Mutating a nanobody against the ATP synthase epsilon subunit

The target is the epsilon subunit of the ATP synthase F1 subcomplex from Katanobacteria.

Target sequence: MKSNPITDHLEVTVRSRDKNYFTGRALSISSQNAKGPFDILPMHANFITLLTSNVTIKKETGEEQIVKIEKGVLRVMSGKVDVFVESLA

Starting nanobody, numbered sequentially rather than by an antibody scheme: QVQLQESGGGLVQAGGSLRLSCAASGRTSSIYYMGWFRQAPGTEREFVAAIKRSSGSTYYADSVKGRFTISIDKAKNTVYLQMNSLKPEDTAVYYCAATEYGRFHNNPKYWGQGTQVTVSS

A model of the two together, with the target as the first chain:
């Protein structure tokens, strides 16, 4: 029986090869792929997709931060969200 | 239990405009995303545009960015798709769709009956 992931926040990193755009906790991540928009919440199943829009980070304060990107890859693993920016918008 | 009804489709010349409407009824407070897909004959249904009901954040397929605008009237539980600079390749049946959760990209739960848009050259 696997242990449960963290249930009250996501651990988020948004970076390119050379730069960190965000590292910290979040309540949710919103973005889109070619099939449409999605939100990542705590307890989200594992998921990897290509991003076609900006990444919106809802912080624990409720404040939103937008990382403007044109292309990237998003990976969710056990409450950790890694975004690898390929090109900026 | 959400019902969706599209309207506003029709025939238009290339370069023209149309505005689609989708009225939601039933348990509309449970709607998270509303938006549009389209399907041309012989193709798979494809994403067009969506709006997050709570924030008004909008999302578009690359093929329609800059030409189409989605908006919502929360009081009427109605979304609109303003389609400008229409091209023959925009010809399709347009379907309104809605979700109760943050997964518009993965088989929305609720669908309308569809409205035909035909763009002639």

All structures and binding outcomes here are computed predictions, not measurements.

Q: Arg103, in the binder's CDR3 loop, only grazes target Pro37. Would Arg103Leu be a gain or a loss for predicted binding?

A: A large loss. The mutant has no reliable placement on the target. Arginine's slight contact does not explain this, though the position may need a polar side chain.

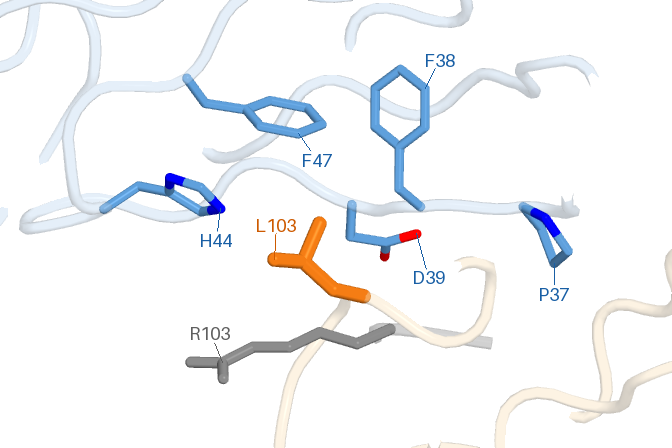
Arg103Leu near target Pro37, His44 and Phe47, with the old side chain gray, the new one orange and target residues blue. In every panel, a dashed line is a polar contact in that particular model; the text goes by what most predictions agree on, which may be fewer bonds.

Q: Binder Phe104, also in CDR3, rests against target Pro37, and their backbones share a hydrogen bond. Is predicted binding preserved in Phe104Met?

A: No, it is greatly reduced, and the modelled complex becomes uncertain. Aromatic rings stack well on proline, and flexible methionine probably cannot supply the same flat surface.

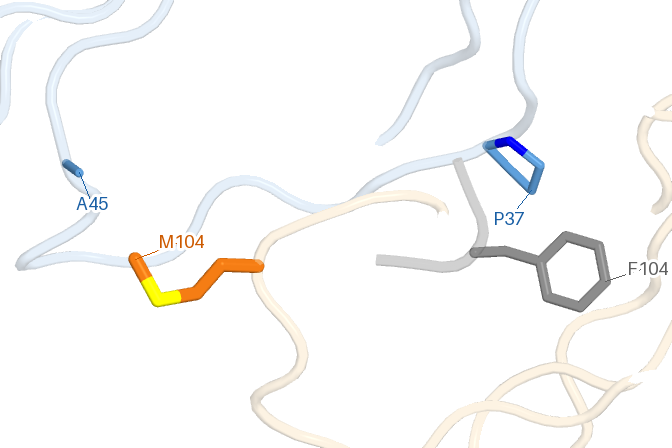
Phe104Met overlaid on the earlier pose, with target Pro37 and Ala45.

Q: Tyr32, in the binder's CDR1, lies against target Asp39 and hydrogen-bonds to it. Does Tyr32Val deserve priority when choosing binders to make?

A: No, predicted binding falls. No dependable pose emerges. Valine is short and has no hydroxyl, so it likely gives up both contacts with the aspartate.

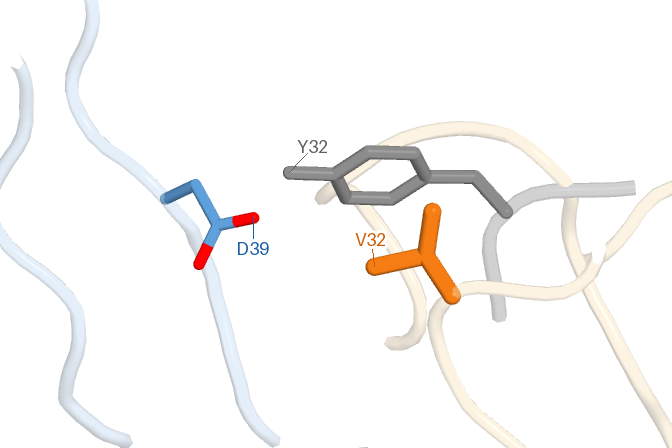
Tyr32Val beside target Asp39.

Q: His105, in the binder's CDR3, touches target Asn33, Lys35, Gly36, Phe38 and Phe47, and makes a backbone hydrogen bond with Pro37. Is His105Glu predicted to be the better binder?

A: Yes, and it becomes the working design. Glutamate keeps all those contacts except target Phe47, which binder Arg103 now touches. Its negative charge may suit the nearby target Lys35, although no salt bridge is modelled.

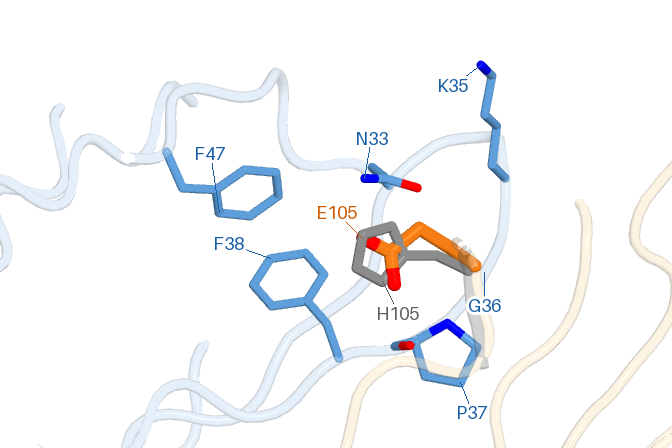
His105Glu among target Asn33, Lys35, Gly36, Pro37, Phe38 and Phe47.

Q: With binder Arg103 now leaning on target Phe47, is the predicted binding of Arg103His stronger or weaker?

A: Stronger, so His103 joins Glu105 in the working design. Histidine sits against target Phe38 and Phe47 and hydrogen-bonds to target His44. A compact polar ring seems well matched to this patch, offering both a flat face and a hydrogen-bonding edge.

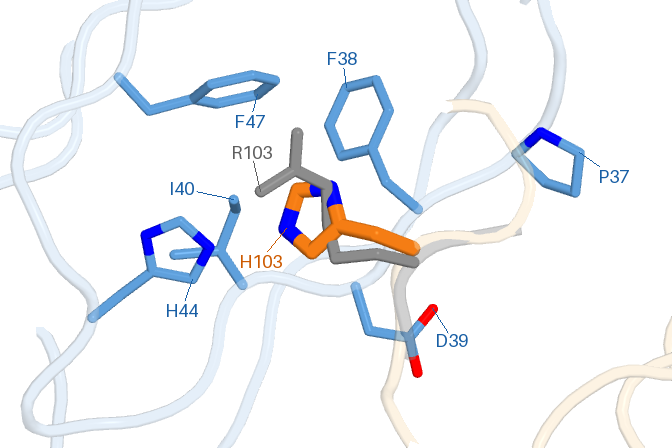
Arg103His near target Phe38, His44 and Phe47.

Q: Binder Arg53, in CDR2, has no consistent target contact. In CDR3, Gly102 pairs backbones with target Asp39, and His103 meets target Phe38, His44 and Phe47. Would Arg53Trp + Gly102Leu + His103Arg be a predicted gain or loss?

A: A large loss, with no trustworthy pose. Undoing the helpful histidine probably contributes, but the effects of the three mutations cannot be separated.

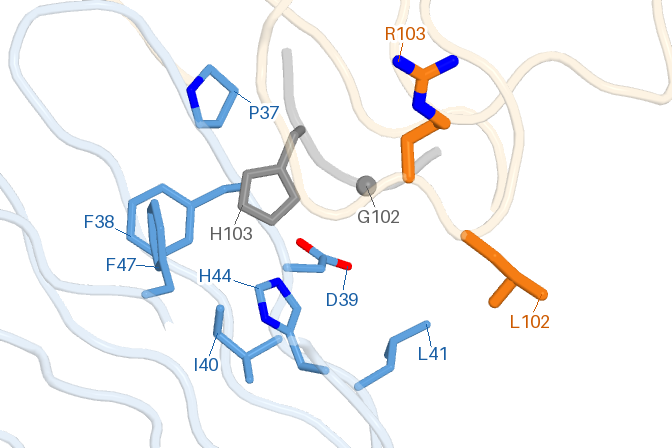
Gly102Leu + His103Arg overlaid on the earlier pose, with target Phe38, Asp39, Leu41, His44 and Phe47.

Q: Tyr59, in the binder's CDR2, lies across target Gln32 and Pro37. Does predicted binding hold up in Tyr59Ser?

A: No, it is reduced. Serine still touches Pro37 but no longer reaches Gln32. Binder Tyr33 also stops packing against target Asp39, and binder Glu105 loses its backbone bond to Pro37. The large ring may therefore steady the interface beyond its own contacts.

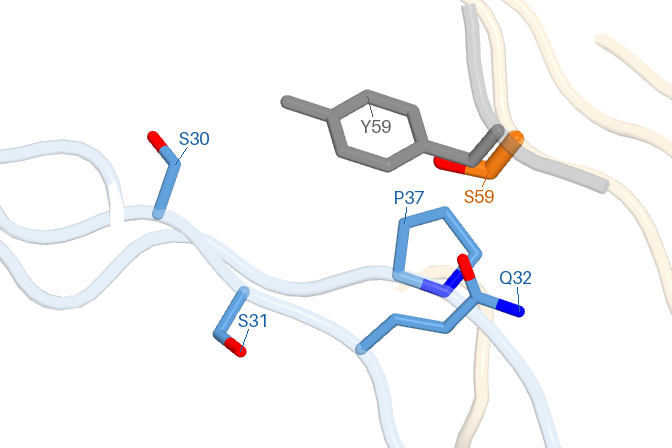
Tyr59Ser with target Ser30, Ser31, Gln32 and Pro37.

Q: Binder Tyr33, in CDR1, presses on target Pro37 and Asp39 and hydrogen-bonds to the latter. Should Tyr33Ser be a priority?

A: No, predicted binding drops sharply, and the binder's placement becomes unclear. Serine keeps a hydroxyl but lacks the ring and its reach, which suggests that the bulk of this side chain matters.

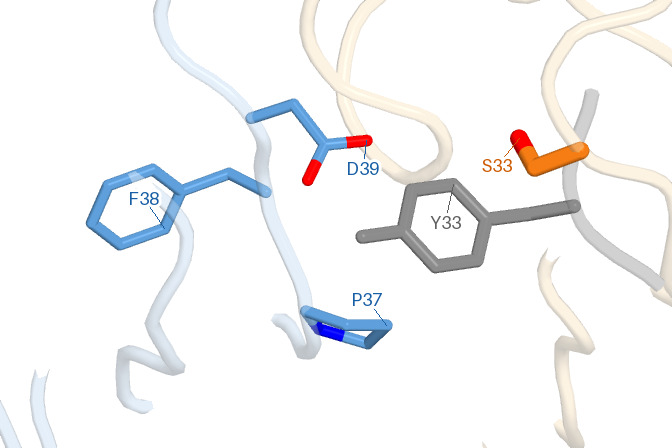
Tyr33Ser beside target Pro37, Phe38 and Asp39.

Q: Binder Tyr32 still packs against target Asp39 and hydrogen-bonds to it. Is Tyr32Arg expected to bind better than the working design?

A: No, it is predicted to be worse. Arginine does form a salt bridge with Asp39, and binder His103 gains a hydrogen bond to that residue's backbone. These apparently fail to repay the loss of tyrosine's packing, perhaps because a flexible, charged side chain is costly to pin down and strip of water.

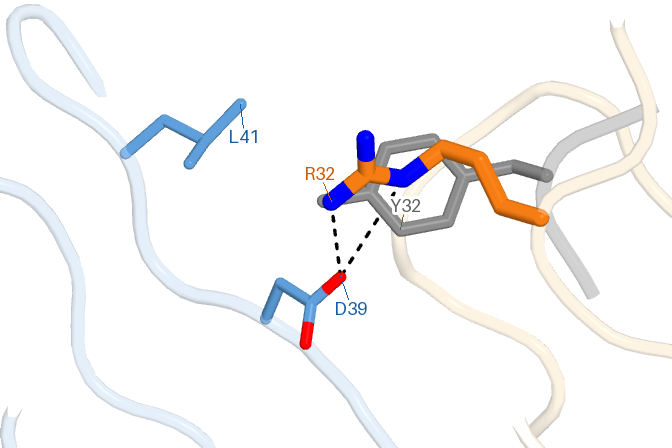
Tyr32Arg with target Asp39 and Leu41.

Q: Binder Gly102 meets target Asp39 only through a backbone hydrogen bond. Does Gly102Arg make predicted binding stronger or weaker?

A: Neither; it is about equal, and the working design keeps glycine. Arginine retains the backbone bond, touches target Asp39 and Leu41, and forms a salt bridge with Asp39. Binder His103 gains a bond to the Asp39 backbone, while binder Tyr33 loses its packing on that residue. There seems to be room for a long side chain here, but the gains and costs may cancel.

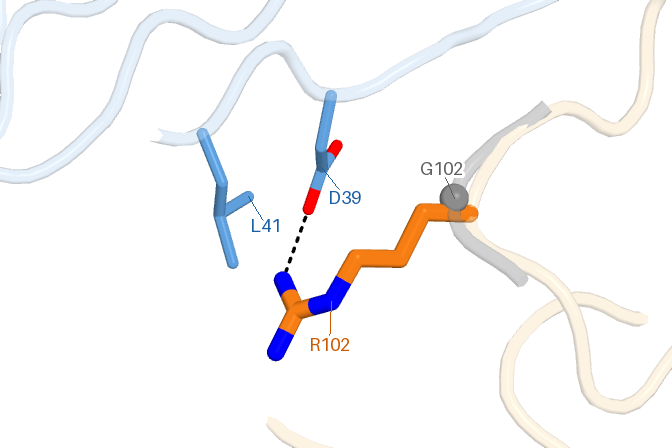
Gly102Arg with target Asp39 and Leu41.

Q: Ala50, in the binder's CDR2, sits against target Pro37. Would Ala50Ser count as a gain or a loss in predicted binding?

A: A large loss. The mutant finds no convincing pose. The added hydroxyl probably lands in a snug, nonpolar spot where it has no hydrogen-bonding partner.

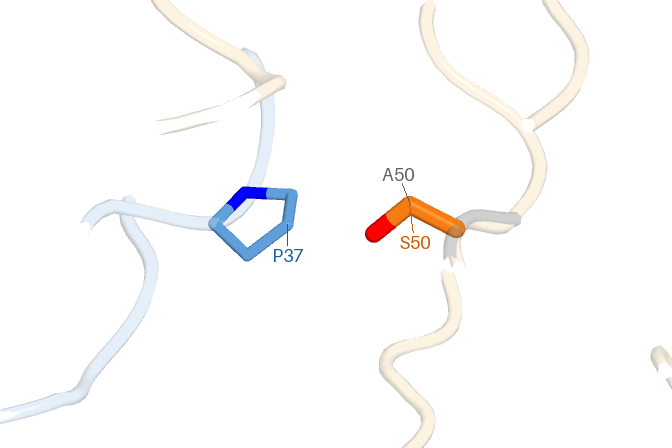
Ala50Ser overlaid on the earlier pose, with target Pro37.

Q: Binder Glu105 contacts target Asn33, Lys35, Gly36 and Phe38, and bonds to the Pro37 backbone. Is predicted binding preserved when Glu105His restores the starting residue?

A: No, it is much reduced. Histidine keeps these contacts and adds target Phe47, while binder Tyr33 loses its packing on target Asp39. The contacts hardly account for so large a drop, which again suggests that the negative charge matters.

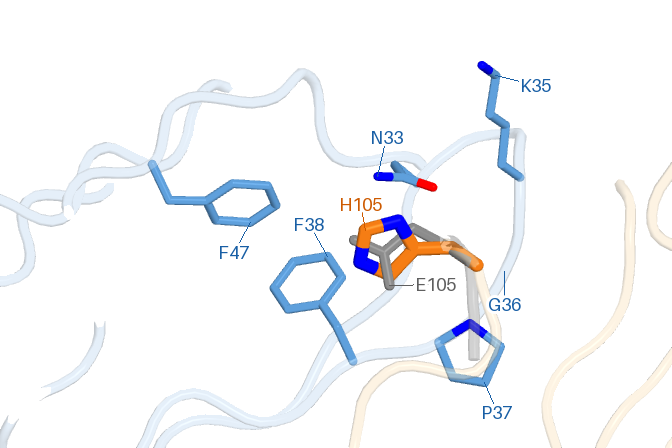
Glu105His among target Asn33, Lys35, Pro37, Phe38 and Phe47.

Q: Glu105Asn puts a shorter, neutral side chain where the binder's glutamate meets target Asn33 and Lys35 through Phe38. Is it worth prioritizing?

A: No, predicted binding falls steeply. Asparagine keeps glutamate's contacts and even adds a hydrogen bond to target Asn33, though binder Tyr33 again loses its packing on target Asp39. Polarity alone seems a poor substitute for glutamate's charge or length.

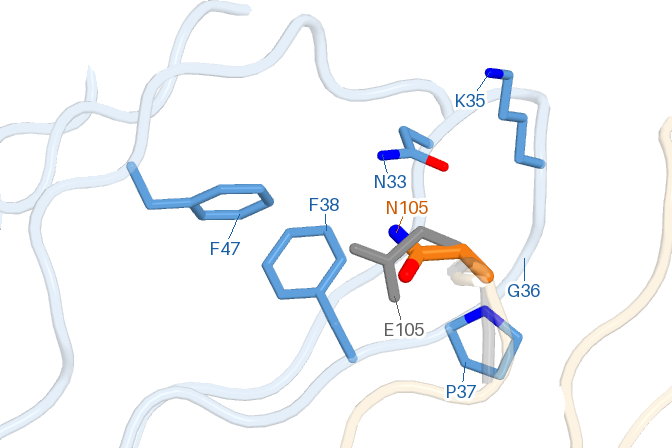
Glu105Asn among target Asn33, Lys35, Gly36, Pro37 and Phe38.

Q: Glu105Trp places a large aromatic ring where the binder's glutamate touches that same stretch of target. Is this mutant the better binder in the predictions?

A: No, it is predicted to be far worse. Tryptophan touches target Lys35, Gly36 and Phe47, but loses Asn33, Phe38 and the backbone bond to Pro37. Packing between binder Tyr33 and target Asp39 goes too. Besides removing the charge, the bulky ring may push the backbones apart.

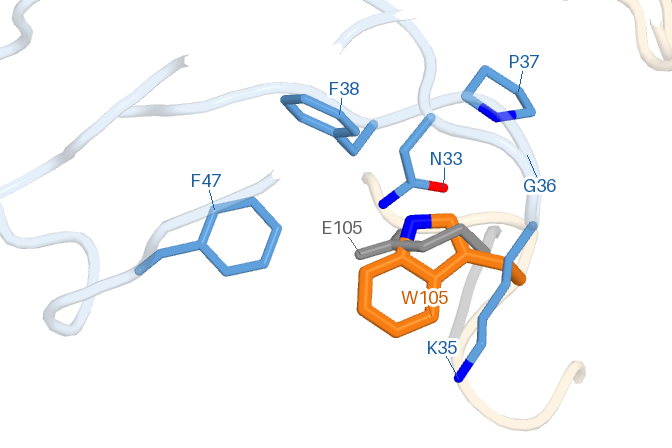
Glu105Trp among target Lys35, Gly36, Pro37, Phe38 and Phe47.

Q: Binder Tyr32 and Gly102 both hydrogen-bond to target Asp39, and binder Ala50 touches target Pro37. Would Tyr32Asn + Ala50Tyr + Gly102Leu bring a predicted gain or loss?

A: A large loss, leaving no well-defined complex. Other replacements at positions 32 and 50 are unfavorable alone, and tyrosine could crowd Pro37, but no single mutation can be blamed.

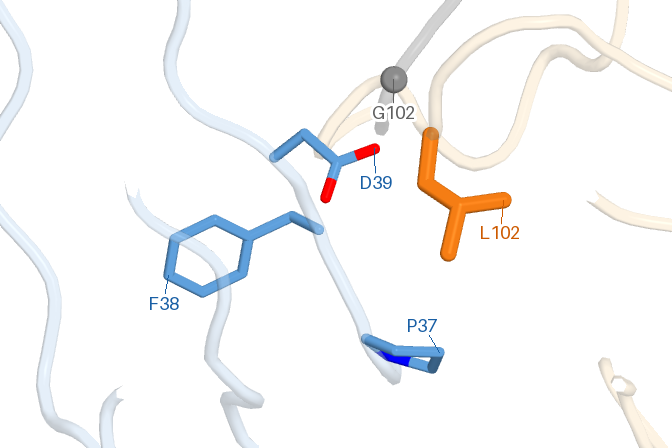
The Gly102Leu mutation with target Pro37, Phe38 and Asp39.

Q: Binder His103 rests on target Phe38 and Phe47 and hydrogen-bonds to target His44. Is predicted binding maintained in His103Leu?

A: No, it is greatly reduced, and the binder cannot be placed with confidence. Leucine might suit the phenylalanines, but it cannot hydrogen-bond to His44. Its poor showing against both arginine and histidine suggests that hydrophobicity is not enough here.

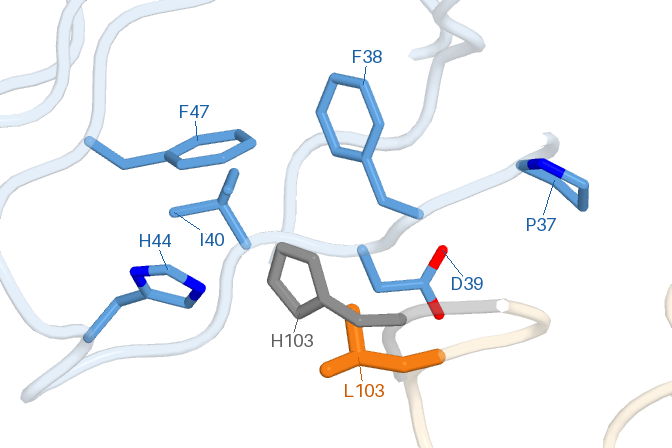
His103Leu near target Phe38, His44 and Phe47.

Q: Binder Ser29, in CDR1, makes no lasting target contact. Binder Tyr33 touches target Pro37 and Asp39, and both it and the Gly102 backbone hydrogen-bond to Asp39. Should Ser29Phe + Tyr33Phe + Gly102Pro get priority?

A: Yes, predicted binding rises, and all three mutations enter the working design. Phe29 likewise has no steady contact. Phe33 gives up Asp39 and lies against target Pro37 and Phe38. Pro102 keeps the backbone bond and adds packing on target Asp39 and Leu41. Proline may stiffen CDR3 in a suitable shape, but this mutant cannot show which change is responsible.

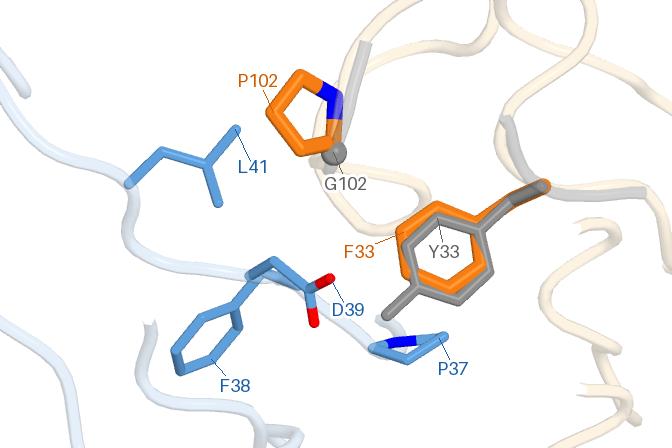
Tyr33Phe + Gly102Pro with target Pro37, Phe38, Asp39 and Leu41.

Q: Binder Phe33 now touches target Pro37 and Phe38. With its hydroxyl restored by Phe33Tyr, is predicted binding stronger or weaker?

A: Neither; it is about the same, so Phe33 stays. Tyrosine keeps both contacts and regains the hydrogen bond to target Asp39, while binder Pro102 loses touch with target Leu41. The ring appears to matter more than the hydroxyl. The preceding gain therefore probably comes from Pro102, Phe29 or both, with proline the likelier source because it contacts the target.

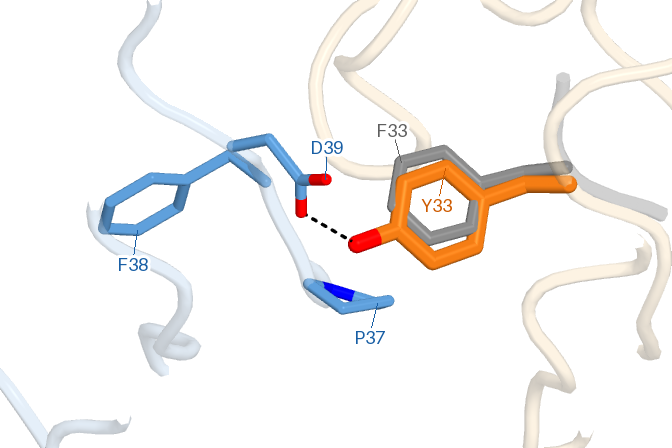
Phe33Tyr beside target Pro37, Phe38 and Asp39.

The best design overall carries Ser29Phe + Tyr33Phe + Gly102Pro + Arg103His + His105Glu. It is predicted to bind far better than the starting nanobody, and its interface is modelled with confidence.

Final sequence: QVQLQESGGGLVQAGGSLRLSCAASGRTFSIYFMGWFRQAPGTEREFVAAIKRSSGSTYYADSVKGRFTISIDKAKNTVYLQMNSLKPEDTAVYYCAATEYPHFENNPKYWGQGTQVTVSS

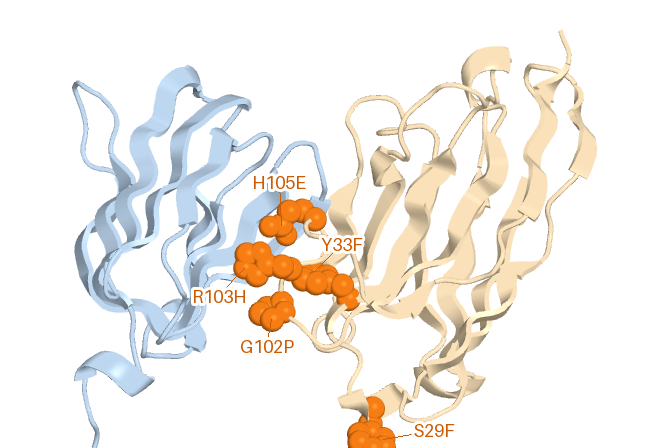
The final complex, with the target pale blue, the binder pale orange and side chains that differ from the start as orange spheres.

The predictions favor a binder that grips the target from Lys35 to Asp39, with backbone hydrogen bonds from CDR3 positions 102, 104 and 105. Target Pro37 is the centerpiece, surrounded by the binder's small, nonpolar Ala50 and by aromatic rings at positions 33, 59 and 104, along with the binder's own framework Phe47, which is not varied here. Phenylalanine and tyrosine serve about equally at 33.

Around that core, the predictions prefer tyrosine at binder position 32 for target Asp39, histidine at 103 for target Phe38, His44 and Phe47, and glutamate at 105 beside target Lys35. Position 102 accepts glycine or arginine, and holds proline in the best design. Binder Lys52 bonds to target Ser30 and Asp39, and binder Tyr60 makes a backbone hydrogen bond to target Gln32, though neither is tested by mutation.

The predictions disfavor replacing the rings at binder positions 32, 33, 59 and 104 with the nonaromatic residues tried. They also argue against serine at 50, leucine at 103, and histidine, asparagine or tryptophan at 105. An extra salt bridge to target Asp39 brings no predicted benefit from either 32 or 102, so a new contact has to be weighed against what it displaces.